# Nanobody mutations at the strand and loop surface of a cupin

The binder, a nanobody, covered a patch of a cupin from Planctomycetota where β-strands meet an acidic loop. A computational interface score stood behind every effect on binding described here, and the structures were likewise modelled, not measured.

Target: MAGVGTKKVFEDDLISVWHMDLEPGEEVGQHTHKRDYVVRIVAGATLEVFGPEGESLGTVDFEAGGAVSFRIDGDQITADRPGYPVVPATHNARNVGTTTFREVLIEFKT

Starting nanobody: QVQLVESGGGLVQAEGSLRLSCLVSGDDFSDDNVGWYRQAPGKQREFVARIDEDDNPYYADSVRGRFTISKDNSKKTLYLQMGSLQPEDTAVYYCRLVSDDEYWGQGTQVTVSS

Predicted starting complex, target first:
């Protein structure tokens, strides 16, 4: 099962920090979020999200800047931002846009 | 130091096949995220295929069923078998390796004529 990012760049007892870079057409791979996390979008794109059976859950437009926190509640994830759907904790995402997507993801261990 | 050297590009007729190779030196290849990306003239670089650190393959929709990615850890070589090539596959193909850092090769040209 894929990790939550392209490269883990830092880890200690409190957090893990990941970078994720997706070129147009690239997908993360199906992965499971087990811990709360925060994402900062460095370069935005449109991502299509897929549930654990490969079903499309729609697209999300991400713009550079800001941060969004995500909470794990059982098998689901909720965002601390209006307009984000509740999605399965196990999912995949694909860059369906024309620009590189870049994010920094901070995963909390407690 | 890490180096990636692509080879196997060239001119091929439509519906033809090519096999690209990427030789990696200066890194432990077996647990890295490795893949192929391409850039056609006047376009953004786009994803083609990769193998993640757990050896799972991934493909862009445009190449699924036609291209096969594989690797040989003993030779530290990443491969891309390209079949049923079409003119829209014409591009410079780049090898990428992600370990502690991200590394790119210089690219190999693939040209598909009709």
């Amino acid at each position: 099962m894929a990790g939550v990012g392209t490269k883990k760049v830092f880890e200690d007892d409190l957090i893990s920090v990941w970078h994720m870079d997706l070129e147009p057409g690239e997908e993360v791979g199906q992965h499971t979020h087990k811990r709360d996390y925060v994402v900062r979008i460095v370069a935005g794109a449109t991502l299509e999200v897929f549930g654990p059976e490969g079903e499309s859950l729609g697209t999300v437009d991400f713009e550079a800047g800001g941060a969004v926190s995500f909470r794990i509640d059982g098998d689901q994830i909720t965002a601390d931002r209006p307009g984000y759907p509740v999605v399965p904790a196990t999912h995949n995402a694909r860059n369906v846009g024309t620009t590189t997507f870049r994010e920094v993801l901070i995963e909390f261990k407690t | 130091q890490v180096q990636l050297v692509e080879s196997g590009g060239g001119l091929v007729q439509a519906e033809g096949s090519l096999r690209l190779s990427c030789l990696v030196s200066g890194d432990d290849f077996s647990d890295d995220n490795v893949g192929w990306y391409r850039q056609a003239p006047g376009k953004q670089r786009e994803f083609v295929a990769r193998i993640d650190e757990d050896d799972n393959p991934y493909y862009a929709d445009s190449v699924r069923g036609r291209f096969t990615i594989s690797k040989d850890n003993s030779k530290k070589t990443l491969y891309l078998q390209m079949g049923s090539l079409q003119p829209e596959d014409t591009a410079v193909y780049y090898c990428r390796l992600v370990s502690d850092d991200e590394y790119w090769g210089q690219g190999t040209q693939v040209t598909v004529s009709s």

Residues are numbered sequentially along each chain, not by an antibody scheme. At the start, the binder's CDR3 lay over target strand residues T6, K7 and D21, while its framework and CDR2 met the target loop from E23 to G29. Binder Y37, R50 and R96 converged on target E26. Each mutant was made from, and compared with, the best design so far, called the incumbent.

## CDR2 and CDR3 across the loop and strands

P57→T, in CDR2, ranked higher and was carried forward. Neither residue touched the target steadily, and binder V98 lost its packing against target T6, so the contacts did not explain the gain.

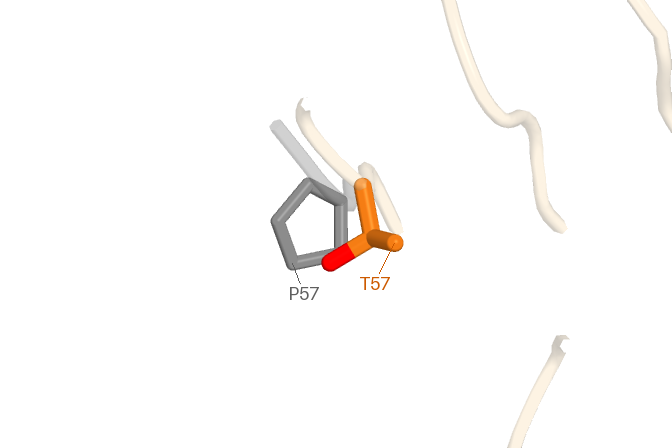
P57→T, with no target residue near enough to draw; close-ups show the old side chain in gray, the new in orange and target residues in blue. The close-ups each come from a single predicted structure, whose polar contacts are dashed; the text follows the consensus of the predictions, so the two can differ.

S99→P, in CDR3, left predicted affinity about level and was set aside. Serine had grazed target K7, whereas proline packed against T6, K7 and D21. Binder N33 gained a hydrogen bond to the target T6 backbone, but binder D100 lost its backbone bond to K7, so gains and losses may have cancelled.

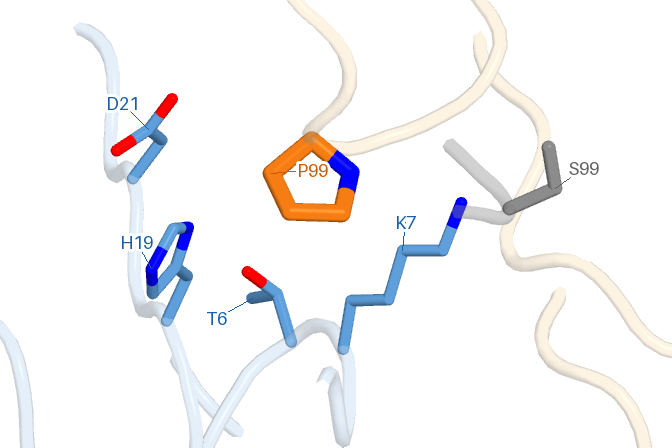
S99→P with target T6, K7, H19 and D21, the old binder laid onto the new pose.

With R50→K, in CDR2, predicted affinity was far lower. Arginine had formed a salt bridge with target E26 and hydrogen bonds to the backbone of E27 and V28; the mutant could not be placed reliably. Lysine retains the charge but probably could not replace the branched guanidinium group, which can bond to several partners at once.

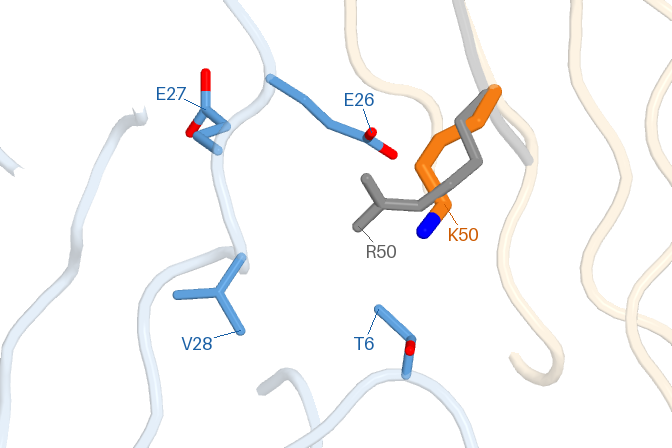
R50→K with target T6, E26, E27 and V28, the mutant laid onto the earlier pose.

Y58→E, also in CDR2, ranked far lower. Tyrosine had rested against target E27 and G29, and with glutamate the binding mode became uncertain. The mutation removed a flat packing surface and put negative charge beside an acidic loop, and either could have hurt.

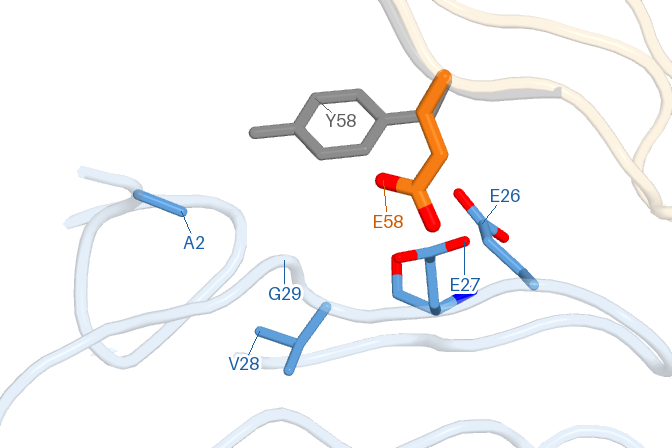
Y58→E with target A2 and E26 to G29, the mutant laid onto the earlier pose.

The CDR3 mutation D101→A made no appreciable difference to rank. Aspartate had bridged to target K7 in the starting design but only brushed it in the incumbent, as did alanine. Its charge appeared dispensable.

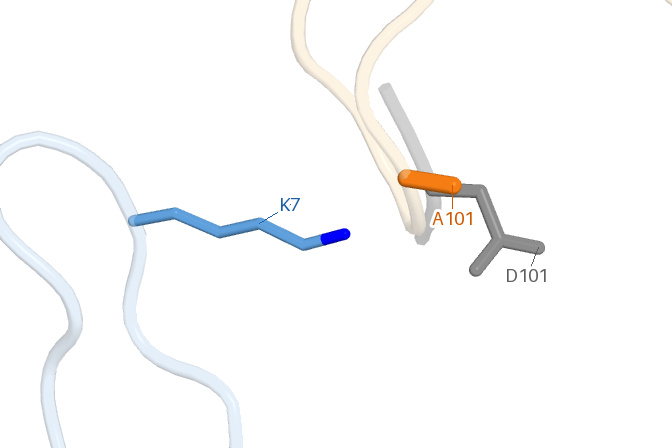
D101→A beside target K7.

## Around target T6, G29 and D21

Predicted affinity was lower for N33→L, in CDR1. Asparagine had only skimmed target T6, whereas leucine packed against it. The closer contact did not help, perhaps because a bulky nonpolar group fitted poorly beside this polar strand residue.

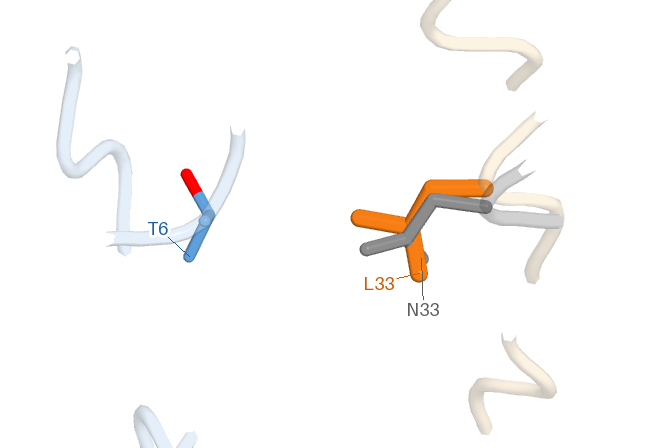
N33→L beside target T6.

Y58→V ranked far below the incumbent. The ring's contacts with target E27 and G29 gave way to an unreliable pose. Because valine is uncharged, repulsion alone seemed insufficient to explain the sensitivity of this position.

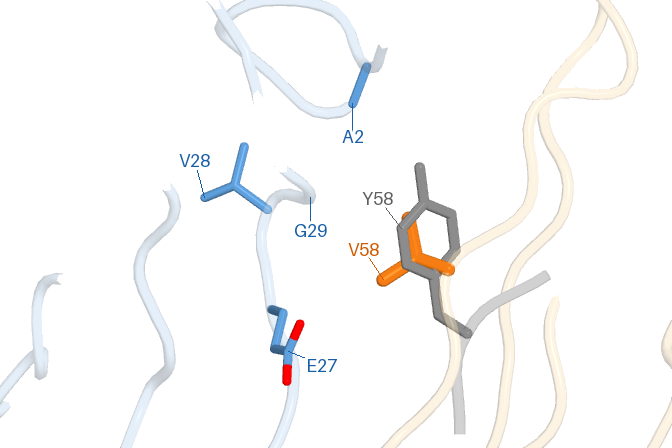
Y58→V with target A2, E27, V28 and G29.

V98→Q, in CDR3, raised predicted affinity and became the incumbent. Glutamine kept valine's packing against target K7 and added hydrogen bonds to T6 and D21, suggesting that a longer polar side chain suited these strands. Binder N33 also gained a bond to the target T6 backbone, and binder E53 and E102 formed salt bridges with target K7 and R102, respectively. Binder D100 lost its backbone bond to K7.

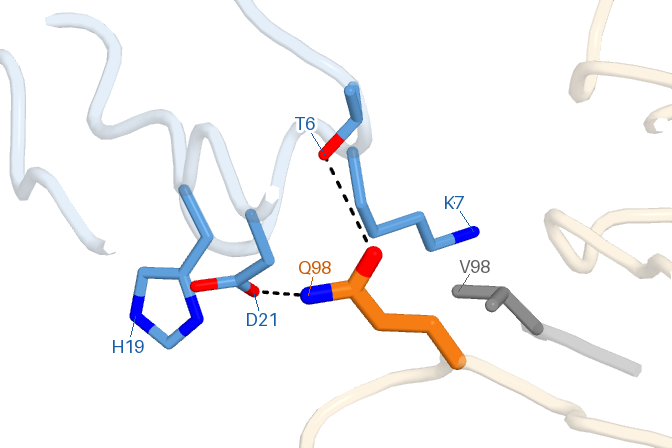
V98→Q with target T6, K7, H19 and D21.

E102→I, further along CDR3, ranked higher and was retained. Glutamate had paired with target R102 but also lay close to the like-charged target D21, against which isoleucine now packed. Relief of that repulsion plausibly outweighed losing both the R102 pairing and the salt bridge from binder R45 to target E23.

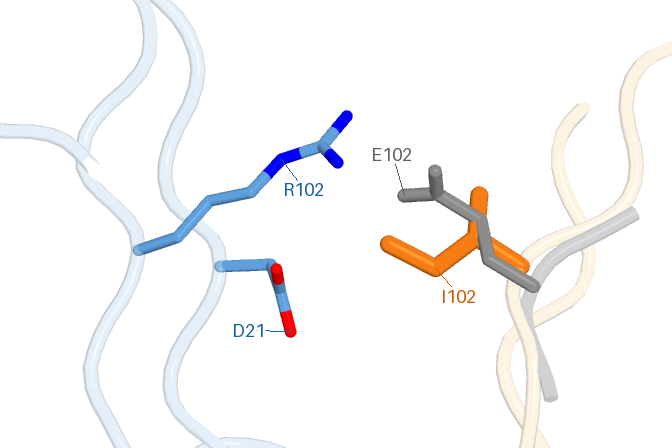
Binder E102→I with target D21 and R102.

For Y58→K, predicted affinity was far lower. Tyrosine's packing on target E27 and G29 was again replaced by an uncertain binding mode. Even a charge complementary to the loop did not compensate, which pointed to a need for the ring itself.

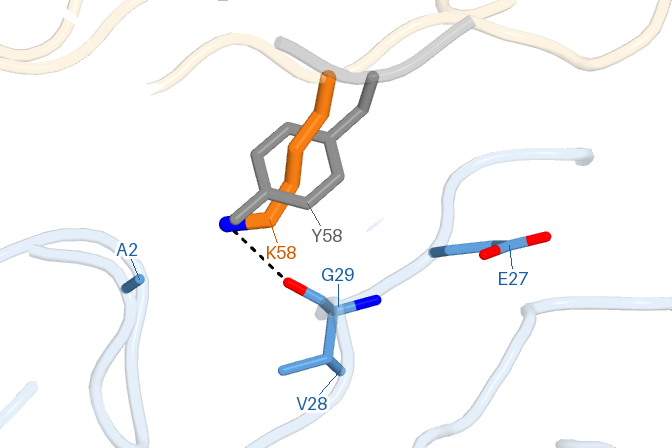
Y58→K with target A2, E27, V28 and G29.

## CDR1 and the strand contacts

N33→T ranked above the incumbent and replaced it. Threonine kept asparagine's hydrogen bond to the target T6 backbone. Binder R96 gained one to the target D21 backbone, while binder Y58 lost its packing on target E27 but stayed against G29. The compact polar side chain may have let the binder settle better against the strands.

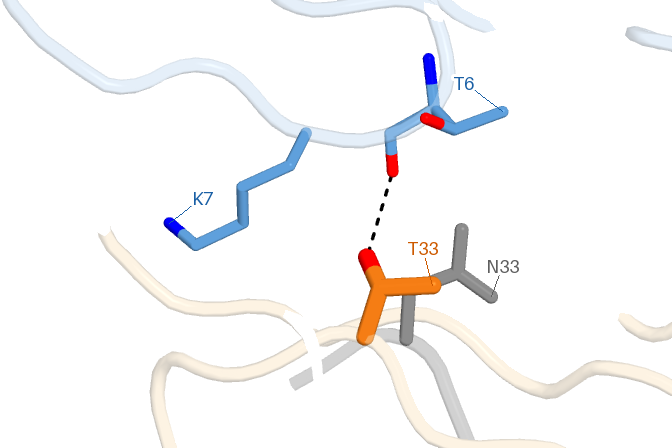
N33→T with target T6 and K7.

Predicted affinity was essentially unchanged by F29→V, in CDR1. Neither side chain made lasting contact with the target, and phenylalanine was kept.

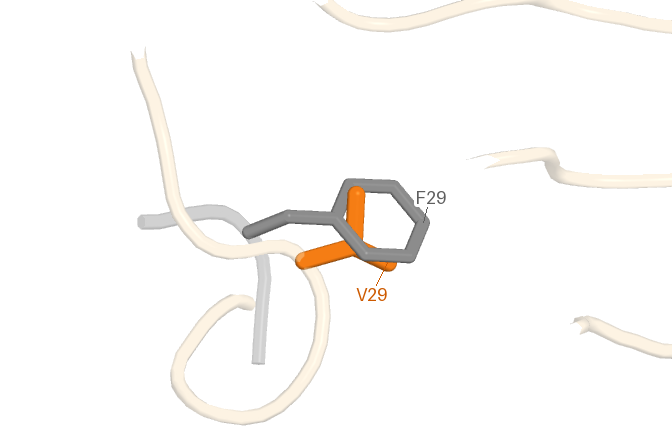
Binder F29→V, with no target residue near enough to draw.

D32→N, also in CDR1, ranked lower. Aspartate had made only marginal contact with target K7, whereas asparagine hydrogen-bonded to it. However, the mutation removed a negative charge near that lysine, and binder R96 lost its bond to the target D21 backbone. Either change might account for the decline.

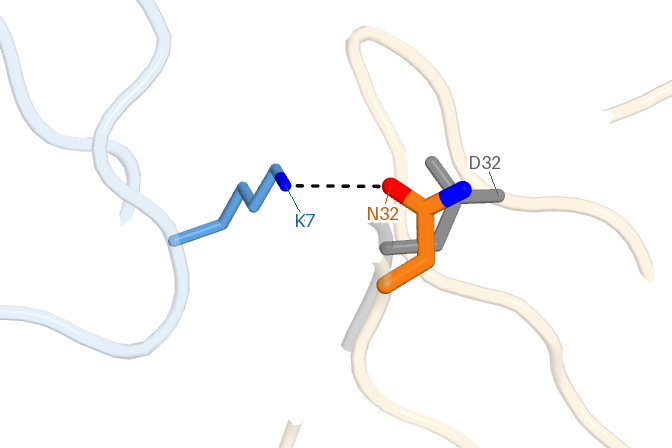
D32→N beside target K7.

D32→E ranked about level with the incumbent. The longer glutamate turned the marginal contact with target K7 into a salt bridge, without evident benefit. Together, the position 32 mutants suggested that keeping the negative charge mattered more than making a direct bond.

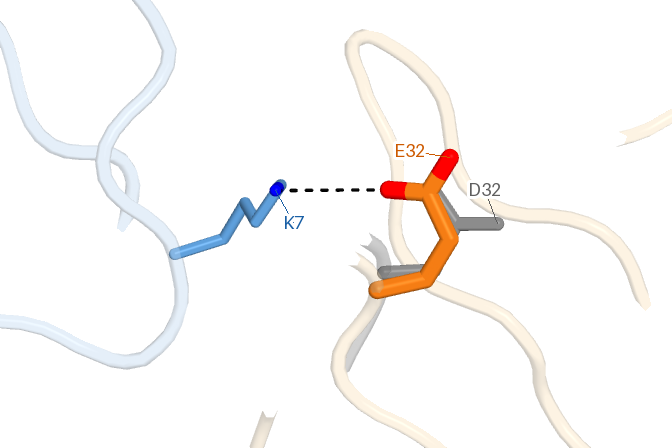
D32→E beside target K7.

I102→V left predicted affinity much the same, and isoleucine stayed. Valine scarcely reached target D21, against which isoleucine had packed. This supported the inference that the earlier gain came mainly from removing the glutamate rather than from new packing.

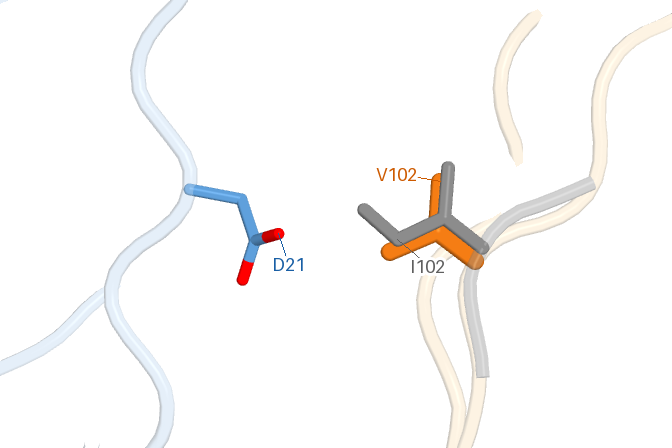
I102→V beside target D21.

T33→Y gave a far lower predicted affinity. Tyrosine preserved the hydrogen bond to the target T6 backbone and added packing against T6 and K7, and binder D32 gained a salt bridge with K7. Binder R96, however, lost its bond to the target D21 backbone. As with leucine, extra bulk here may have disturbed the binder's seating on the strands.

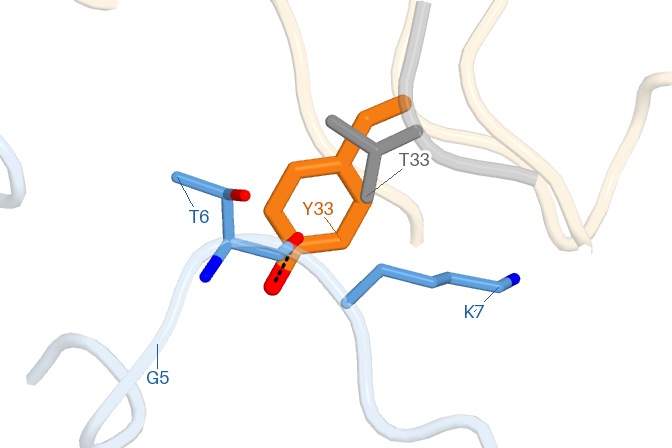
T33→Y with target G5, T6 and K7.

## Charged residues in CDR2 and CDR3

E53→D, in CDR2, had little effect on rank. The shorter aspartate lost glutamate's salt bridge with target K7 and had no stable contact with the target. That bridge therefore seemed to contribute little.

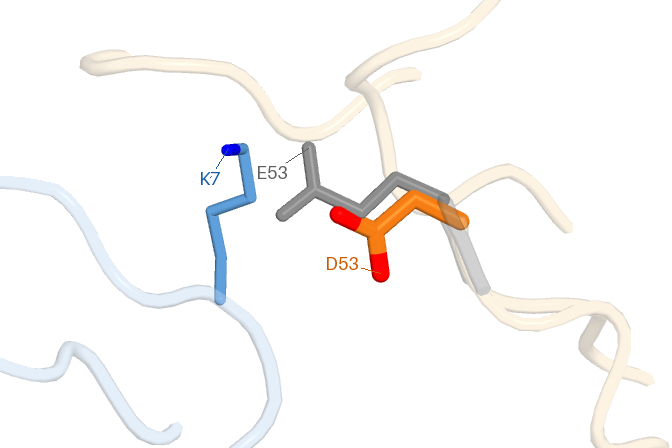
E53→D beside target K7.

Y58→E, made this time in the current incumbent, ranked far lower. A pose was obtained in which glutamate, like tyrosine, packed against target G29, but both it and binder D61 lay near the like-charged target E27. Binder R96 also lost its bond to the target D21 backbone. Repulsion probably compounded the loss of the ring, which all substitutions here shared.

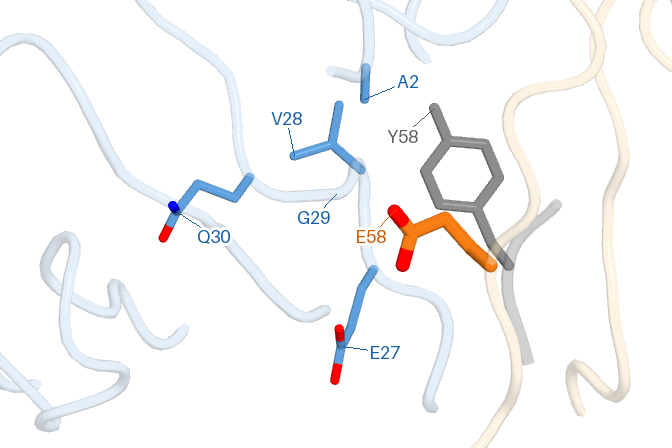
Y58→E with target A2 and E27 to Q30.

After D100→E, in CDR3, predicted affinity stayed about where it was. Both residues only grazed target V9 and H19, so the added length found no new partner, and the mutation was not kept.

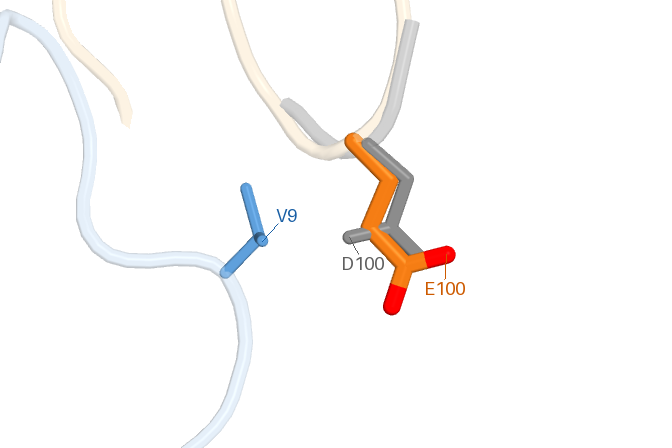
D100→E beside target V9.

## The complete interface

The best design combined P57→T, V98→Q, E102→I and N33→T. It ranked far higher than the starting nanobody, and its interface was predicted with confidence.

Final nanobody: QVQLVESGGGLVQAEGSLRLSCLVSGDDFSDDTVGWYRQAPGKQREFVARIDEDDNTYYADSVRGRFTISKDNSKKTLYLQMGSLQPEDTAVYYCRLQSDDIYWGQGTQVTVSS

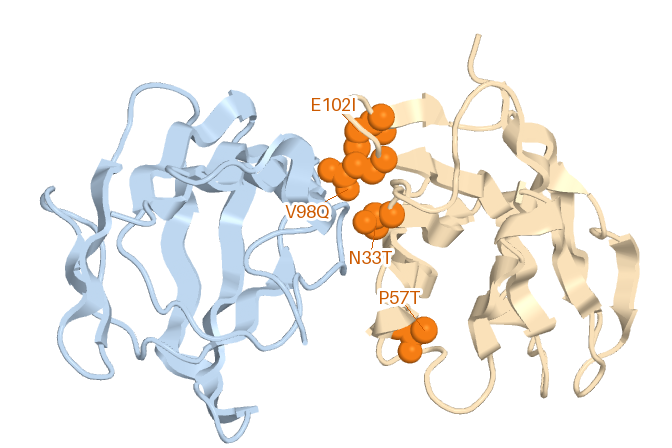
The final complex, with the target in pale blue, the binder in pale orange and side chains that differ from the start as orange spheres.

On the acidic loop, the predictions favored arginine at binder position 50, engaging target E26 and the adjacent backbone, and tyrosine at 58, lying against target G29. Binder Y37, F47 and R96 also held this loop in the models, although none was mutated.

On the strands, they favored small, polar threonine at binder position 33, bonded to the target T6 backbone, and glutamine at 98, linking target T6 and D21. Position 102 did best with an uncharged aliphatic residue beside target D21, and position 32 with an acidic one near target K7. Threonine was preferred to proline at 57, for no evident reason.

The predictions argued against lysine at binder position 50, loss of the ring at 58, bulk at 33, and acidic side chains close to target D21 or E27. Additional packing or salt bridges at target K7 did not by themselves raise predicted affinity.